Side-chain changes in a nanobody against the flagellar secretion chaperone FliS

The nanobody covered a mostly helical surface of FliS from Actinomycetota, where a hydrophobic patch lay beside an arginine and a glutamate. All structures and outcomes here were computed rather than measured, with each change judged from the interface of a predicted complex.

Target sequence: MSSYAAPRAARDAYRDNAVLTASPAGLVVMLYDGIGRFLRQAAAAMEDGDRATASARMQRAEAIISELQVTLDHERGGEISGRLAEIYGFWRRHLDAARVEQDPTKLRHVISQAAELRGAFAAISG

Starting nanobody: EVQLLESGGGLVQPGGSLRLSCAASGRTSSIRIMGWFRQAPGKGREFVATINLIFDTIYYGDSVKGRFTISRDNSKNTAYLQMNSLRAEDTAVYYCAAMKRLLGRGVVSEEYDYWGQGTQVTVSS

Here is the predicted structure of the unmutated complex.
Amino acid sequence: MSSYAAPRAARDAYRDNAVLTASPAGLVVMLYDGIGRFLRQAAAAMEDGDRATASARMQRAEAIISELQVTLDHERGGEISGRLAEIYGFWRRHLDAARVEQDPTKLRHVISQAAELRGAFAAISG
Amino acid sequence: EVQLLESGGGLVQPGGSLRLSCAASGRTSSIRIMGWFRQAPGKGREFVATINLIFDTIYYGDSVKGRFTISRDNSKNTAYLQMNSLRAEDTAVYYCAAMKRLLGRGVVSEEYDYWGQGTQVTVSS
Repeated sequence: MSSYAAPRAARDAYRDNAVLTASPAGLVVMLYDGIGRFLRQAAAAMEDGDRATASARMQRAEAIISELQVTLDHERGGEISGRLAEIYGFWRRHLDAARVEQDPTKLRHVISQAAELRGAFAAISG
Repeated sequence: EVQLLESGGGLVQPGGSLRLSCAASGRTSSIRIMGWFRQAPGKGREFVATINLIFDTIYYGDSVKGRFTISRDNSKNTAYLQMNSLRAEDTAVYYCAAMKRLLGRGVVSEEYDYWGQGTQVTVSS
């Protein structure tokens, strides 16, 4: 477990959504799973030379990253929310580079980091 | 700015079918969820169907589940509502709605940022 996996601090990193009844950690797990799924599809499309499909799948992942960024609660989450914001910024820049270079290894790097964060949040959602 | 325009409403007999369309224009790339609501005279707005444009998840109101199908085109500029096995109680003005936020089920009207003008559906023998 990484240091950011402290249950209550990670739980406080995201704003509650009064309309959704799922826990913030459970919602974040679903978003990380989506990033992984769409970037795997994009990587496969890049390997097939299908630039249009790769771009479309990356756009879905980028929309998810944007949602993660706007839902951070920096007052309650403190240092953890700040660290997550830095990771999300890195992901956006890394995806930009992957798109220009058509480099699926950069997509797999983001996939790996999302899976690691997903595991930490899943441990505190259940 | 997003504008939504519904079409396809009309008069139909019970058991019949209609297909509603909602064309989005303006800054449509920010839309995350599109949905349909309806309002019968003297009633509040009722949730009908919603589709998440990122995850493709779909929800239906209990009264229409199994009879109505929501879909969208690949451009994400148009949503459709296929209405089958129509009943008198389906008579209402149908509104298309869109929201920019991804985290929401889209089942309550307060979640939506943009609304169409509505199209009348009348189911009468």

Numbering runs sequentially along each chain, without an antibody scheme. At the start, the binder's CDR2 set F55 against target L31, F38 and I64, and paired D56 with target R60, while CDR3 gathered around target E67. Each round began from the parent, the best design up to that point.

Round 1 tried I54V/L102W. In CDR2, I54 had rested on target A63 and I64, with a backbone hydrogen bond to R60. In CDR3, L102 had lain against target I64 and E67, with a backbone hydrogen bond to the latter. Computed binding went down sharply, and no reliable pose remained from which to read contacts. Shrinking one side chain and enlarging the other may have spoiled their shared fit around target I64.

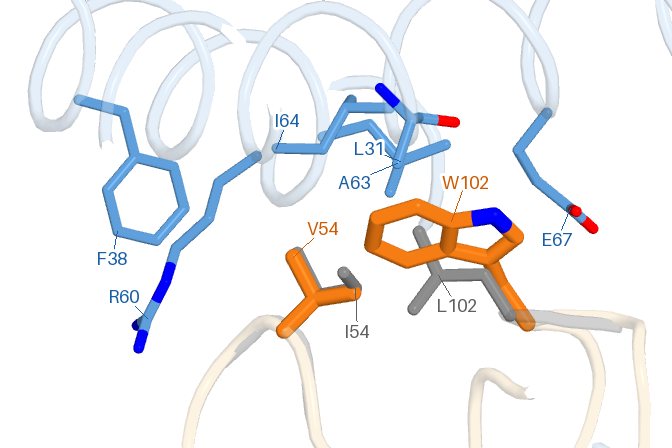
I54V/L102W overlaid on the parent's pose near target A63, I64 and E67, with old side chains gray, new ones orange and target residues blue. Only one of the repeated predictions is pictured each time, with dashes for its possible hydrogen bonds; the text follows the consensus of the predictions, so the two can differ.

In round 2, I54E/G104S replaced the same isoleucine and a CDR3 glycine that had no lasting target contact. The result was a steep fall in computed binding, with the nanobody's position uncertain. Even with target R60 nearby, a glutamate would probably be costly to bury against A63 and I64, though losing glycine's flexibility could also have mattered.

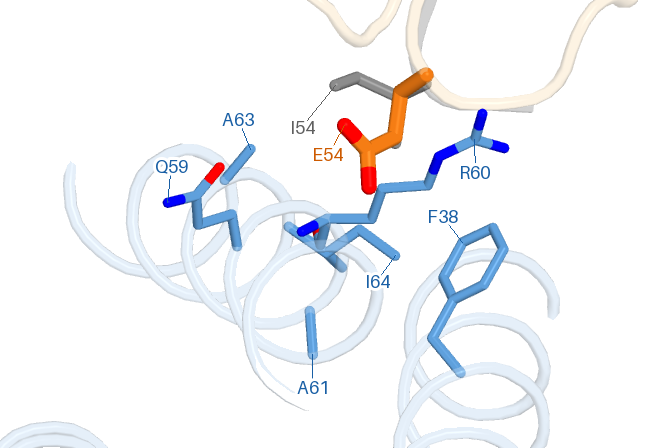
I54E overlaid on the parent's pose beside target R60, A63 and I64.

Round 3 made I54F/L102V, again at two residues touching target I64. Computed binding dropped far below the parent's, leaving no trustworthy placement. The size changes were the reverse of those in round 1, suggesting that this patch needed a particular shape as well as hydrophobicity.

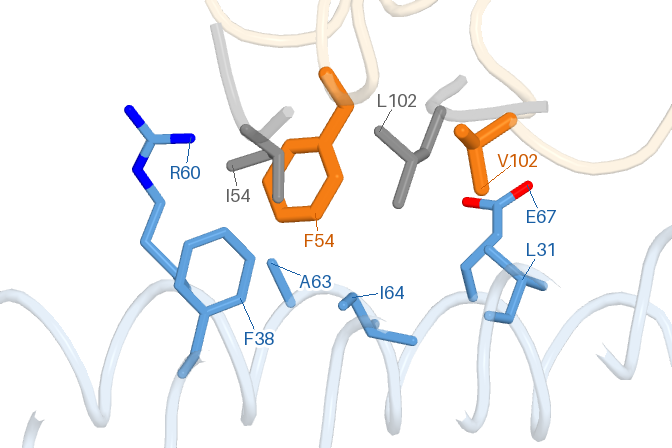
I54F/L102V with target L31, F38, I64 and E67.

Round 4 made the single change T57S, at a CDR2 residue with no steady hold on FliS. Computed binding went up, and the change was carried forward. The serine made no steady contact either, but binder Y59 now leaned on target D16. Removing threonine's methyl group may have let the neighboring backbone settle differently.

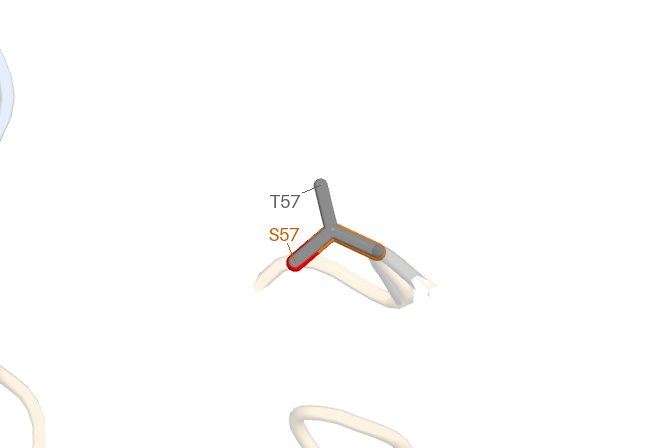
T57S with the old binder overlaid on the new pose and no target residue close enough to draw.

Round 5 combined I54M/R101W. Binder I54 still sat on target A63 and I64, while R101 in CDR3 formed a salt bridge with target E67 and lay along V70. Computed binding went down heavily, and the complex could not be placed with confidence. Tryptophan cannot supply arginine's charge, and flexible methionine may have been a poor substitute for a branched side chain.

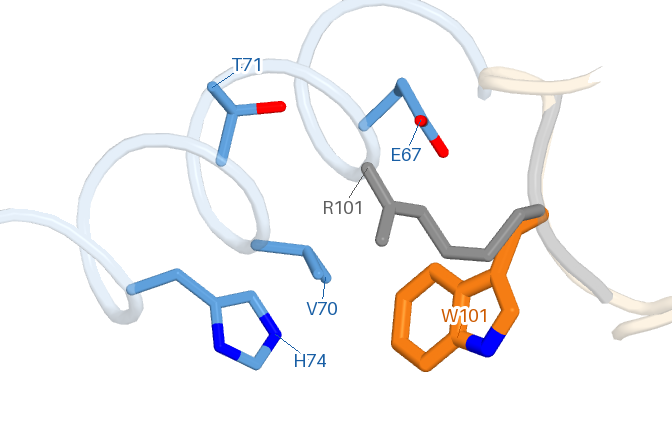
R101W overlaid on the parent's pose near target E67, V70, T71 and H74.

Those same contacts were at stake in round 6, with I54V/R101H. A large loss of computed binding followed, with no dependable pose. Histidine is short and mostly neutral, so it probably could not maintain the salt bridge, while valine offered less packing surface than isoleucine.

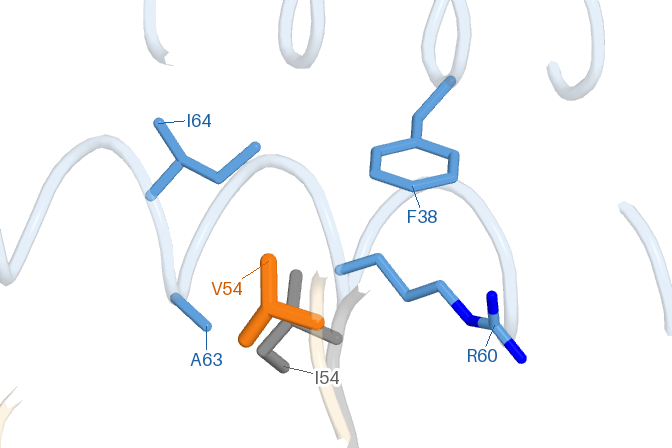
I54V overlaid on the parent's pose among target F38, R60, A63 and I64.

Round 7 introduced L53M/I54P, changing the isoleucine on target A63 and I64 together with a neighbor that only grazed target R60. Computed binding fell a long way, and the pose was unresolved. Proline restricts the backbone and may have distorted the stretch of CDR2 that hydrogen-bonded to R60.

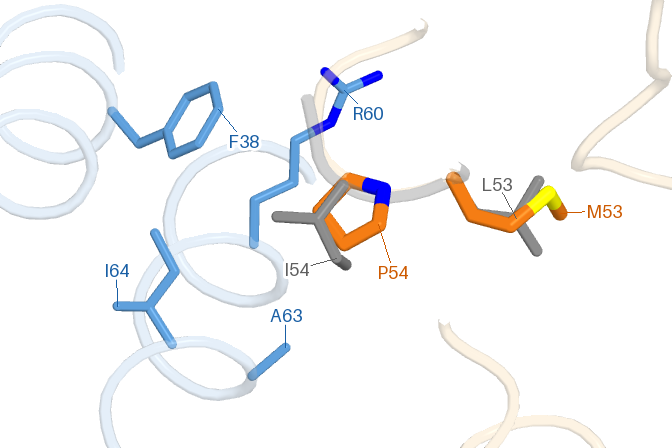
L53M/I54P overlaid on the parent's pose near target R60, A63 and I64.

In round 8, Y59S/R101S replaced the tyrosine on target D16 and the arginine on target E67 and V70. This sent computed binding far down and left the new contacts unknown. Serine was probably too short to reach either site, and it has no charge to pair with E67.

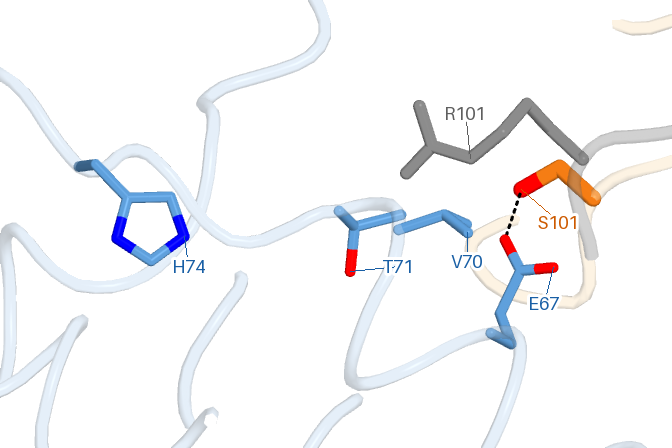
R101S with target E67, V70, T71 and H74.

Round 9 tested L103W/R105Y in CDR3. L103 had nestled against target L31 and E67, and R105 had touched target L20 and hydrogen-bonded to its backbone. Computed binding went down by a wide margin, without a credible pose. Tryptophan may have been too bulky for the leucine's space, or tyrosine unable to reproduce the arginine's hydrogen bond.

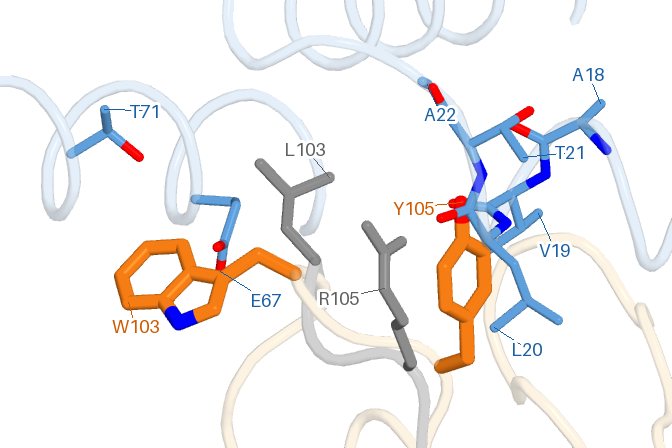
L103W/R105Y overlaid on the parent's pose near target V19, L20, E67 and T71.

Round 10 brought R32V/Y59M. R32 in CDR1 had rested against target A63, and Y59 against target D16. The drop in computed binding was severe, and no placement was convincing. Losing the arginine's reach or the tyrosine's flat ring could have removed support at the edges of the interface.

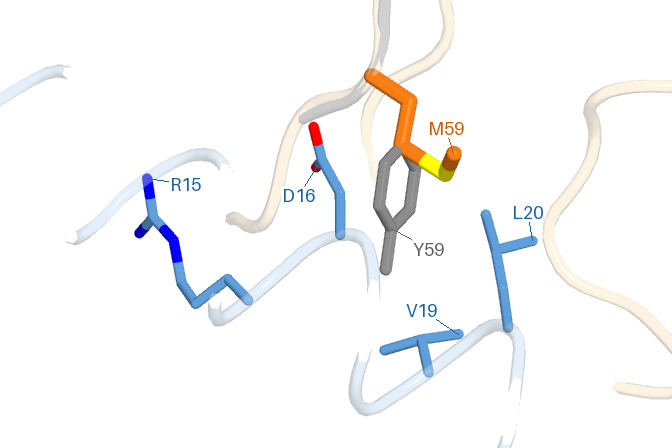
Y59M overlaid on the parent's pose beside target R15, D16, V19 and L20.

Round 11 tried G106Y/D113H at two CDR3 positions without stable target contacts. Computed binding rose, and both changes joined T57S in the parent. The pose shifted and Y106 settled against target V19, while H113 made no steady contact. The ring plausibly added useful packing, although its effect was not separated from that of removing the aspartate's charge.

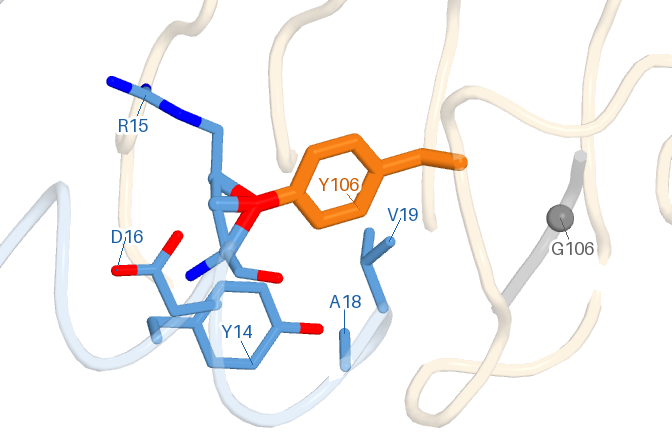
G106Y with target Y14, D16, A18 and V19.

In round 12, M99L/K100L changed two more CDR3 residues that had no regular contact with FliS. Computed binding went up, so both leucines were kept. Neither engaged the target steadily, but the nanobody moved and its Y106 gained packing against target L20. The benefit was probably indirect, perhaps through the shape of the loop.

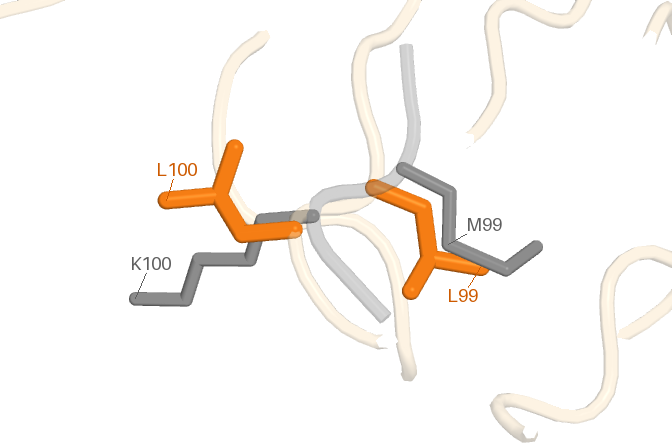
M99L/K100L, with no target residue close enough to draw.

Round 13 made G104L/R105N. In this parent, G104 only brushed target V19, and R105 only brushed target L20. Computed binding went down. In a shifted pose, N105 lay against L20 and L104 found no consistent partner. These contacts did not explain the loss, though the loop may have needed glycine's backbone freedom.

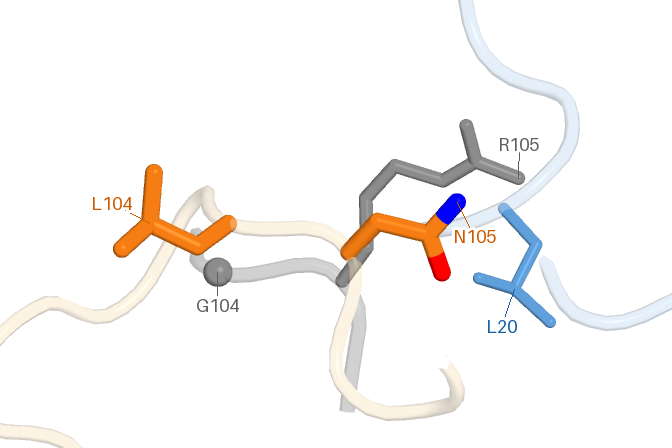
G104L/R105N beside target L20.

Round 14 paired R32G/L53M, replacing the arginine on target A63 and the leucine that skimmed target R60. Computed binding fell steeply, and the pose became unreliable. Glycine would remove the packing on A63 and might loosen CDR1. However, L53M had also been part of the loss in round 7, so either change could have been responsible.

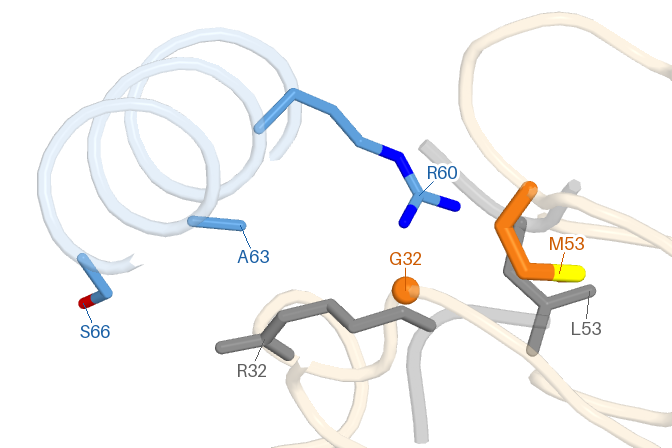
R32G/L53M with target R60, A63 and S66.

Round 15 tested Y106T/V107G. By now Y106 hydrogen-bonded to target N17 and lay against both N17 and L20, and V107 also touched L20. Computed binding declined. The pose moved, leaving T106 in faint contact with N17 and G107 with no steady contact. The smaller residues apparently could not cover this part of FliS.

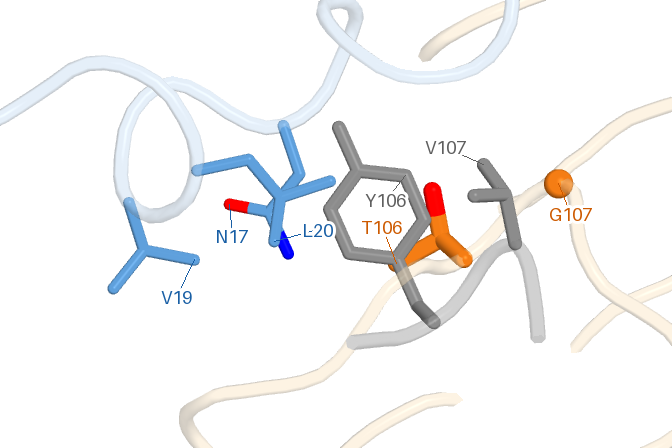
Y106T/V107G with target N17, V19 and L20.

In round 16, Y59F/Y106L replaced two tyrosines that each touched and hydrogen-bonded to target N17, with Y106 also covering target L20. Computed binding went down here too. In the altered pose, F59 had no steady contact, L106 scarcely reached N17, and binder L103 lost its packing against target L31. Neither new side chain can form the tyrosines' hydrogen bonds, which suggested that at least one hydroxyl had helped hold the nanobody in position.

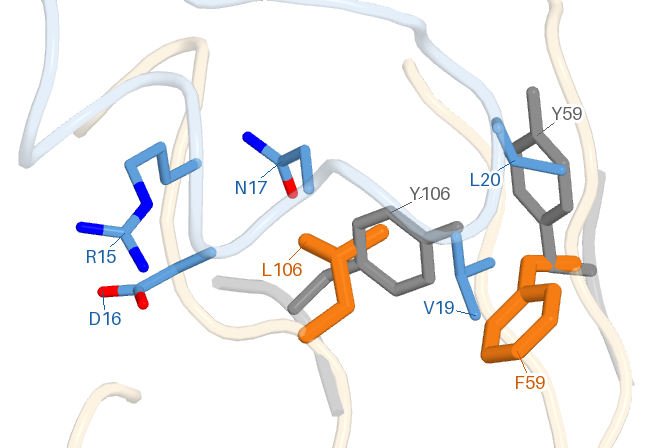
Y59F/Y106L with target D16, N17, V19 and L20.

The best design was the parent established in round 12, carrying T57S/M99L/K100L/G106Y/D113H. Its computed binding was far above that of the starting nanobody, and its interface was predicted with moderate confidence.

Final sequence: EVQLLESGGGLVQPGGSLRLSCAASGRTSSIRIMGWFRQAPGKGREFVATINLIFDSIYYGDSVKGRFTISRDNSKNTAYLQMNSLRAEDTAVYYCAALLRLLGRYVVSEEYHYWGQGTQVTVSS

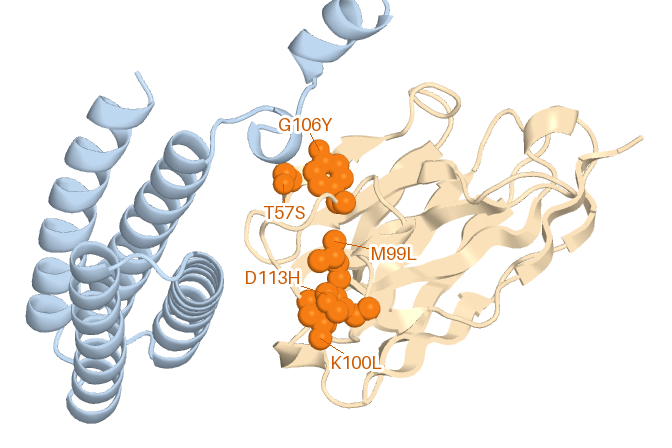
The final complex, with FliS pale blue, the nanobody pale orange and side chains that differ from the start as orange spheres.

Overall, the predictions favored closely fitted hydrophobic side chains on the FliS helices. Binder I54 covered target A63 and I64, aromatic F55 lay over target L31, G34, F38 and I64, and binder L102 and L103 together reached target L27, L31 and I64. Complementary charges flanked this core, with binder D56 on target R60 and binder R101 on target E67, and backbone hydrogen bonds reinforced both sites. At the edges, the favored design had binder R32 on target A63, tyrosines at 59 and 106 hydrogen-bonding to target N17, and binder Y106 and V107 covering target L20.

The predictions argued against resizing binder residues 54, 102 and 103, putting a charge or proline at 54, removing the positive charge at 101, or trimming the edge contacts. All of those changes came in pairs, so their individual costs remained uncertain. Computed binding went up only when the existing contact residues were kept and the changes fell at loop positions that had no steady contact with the target.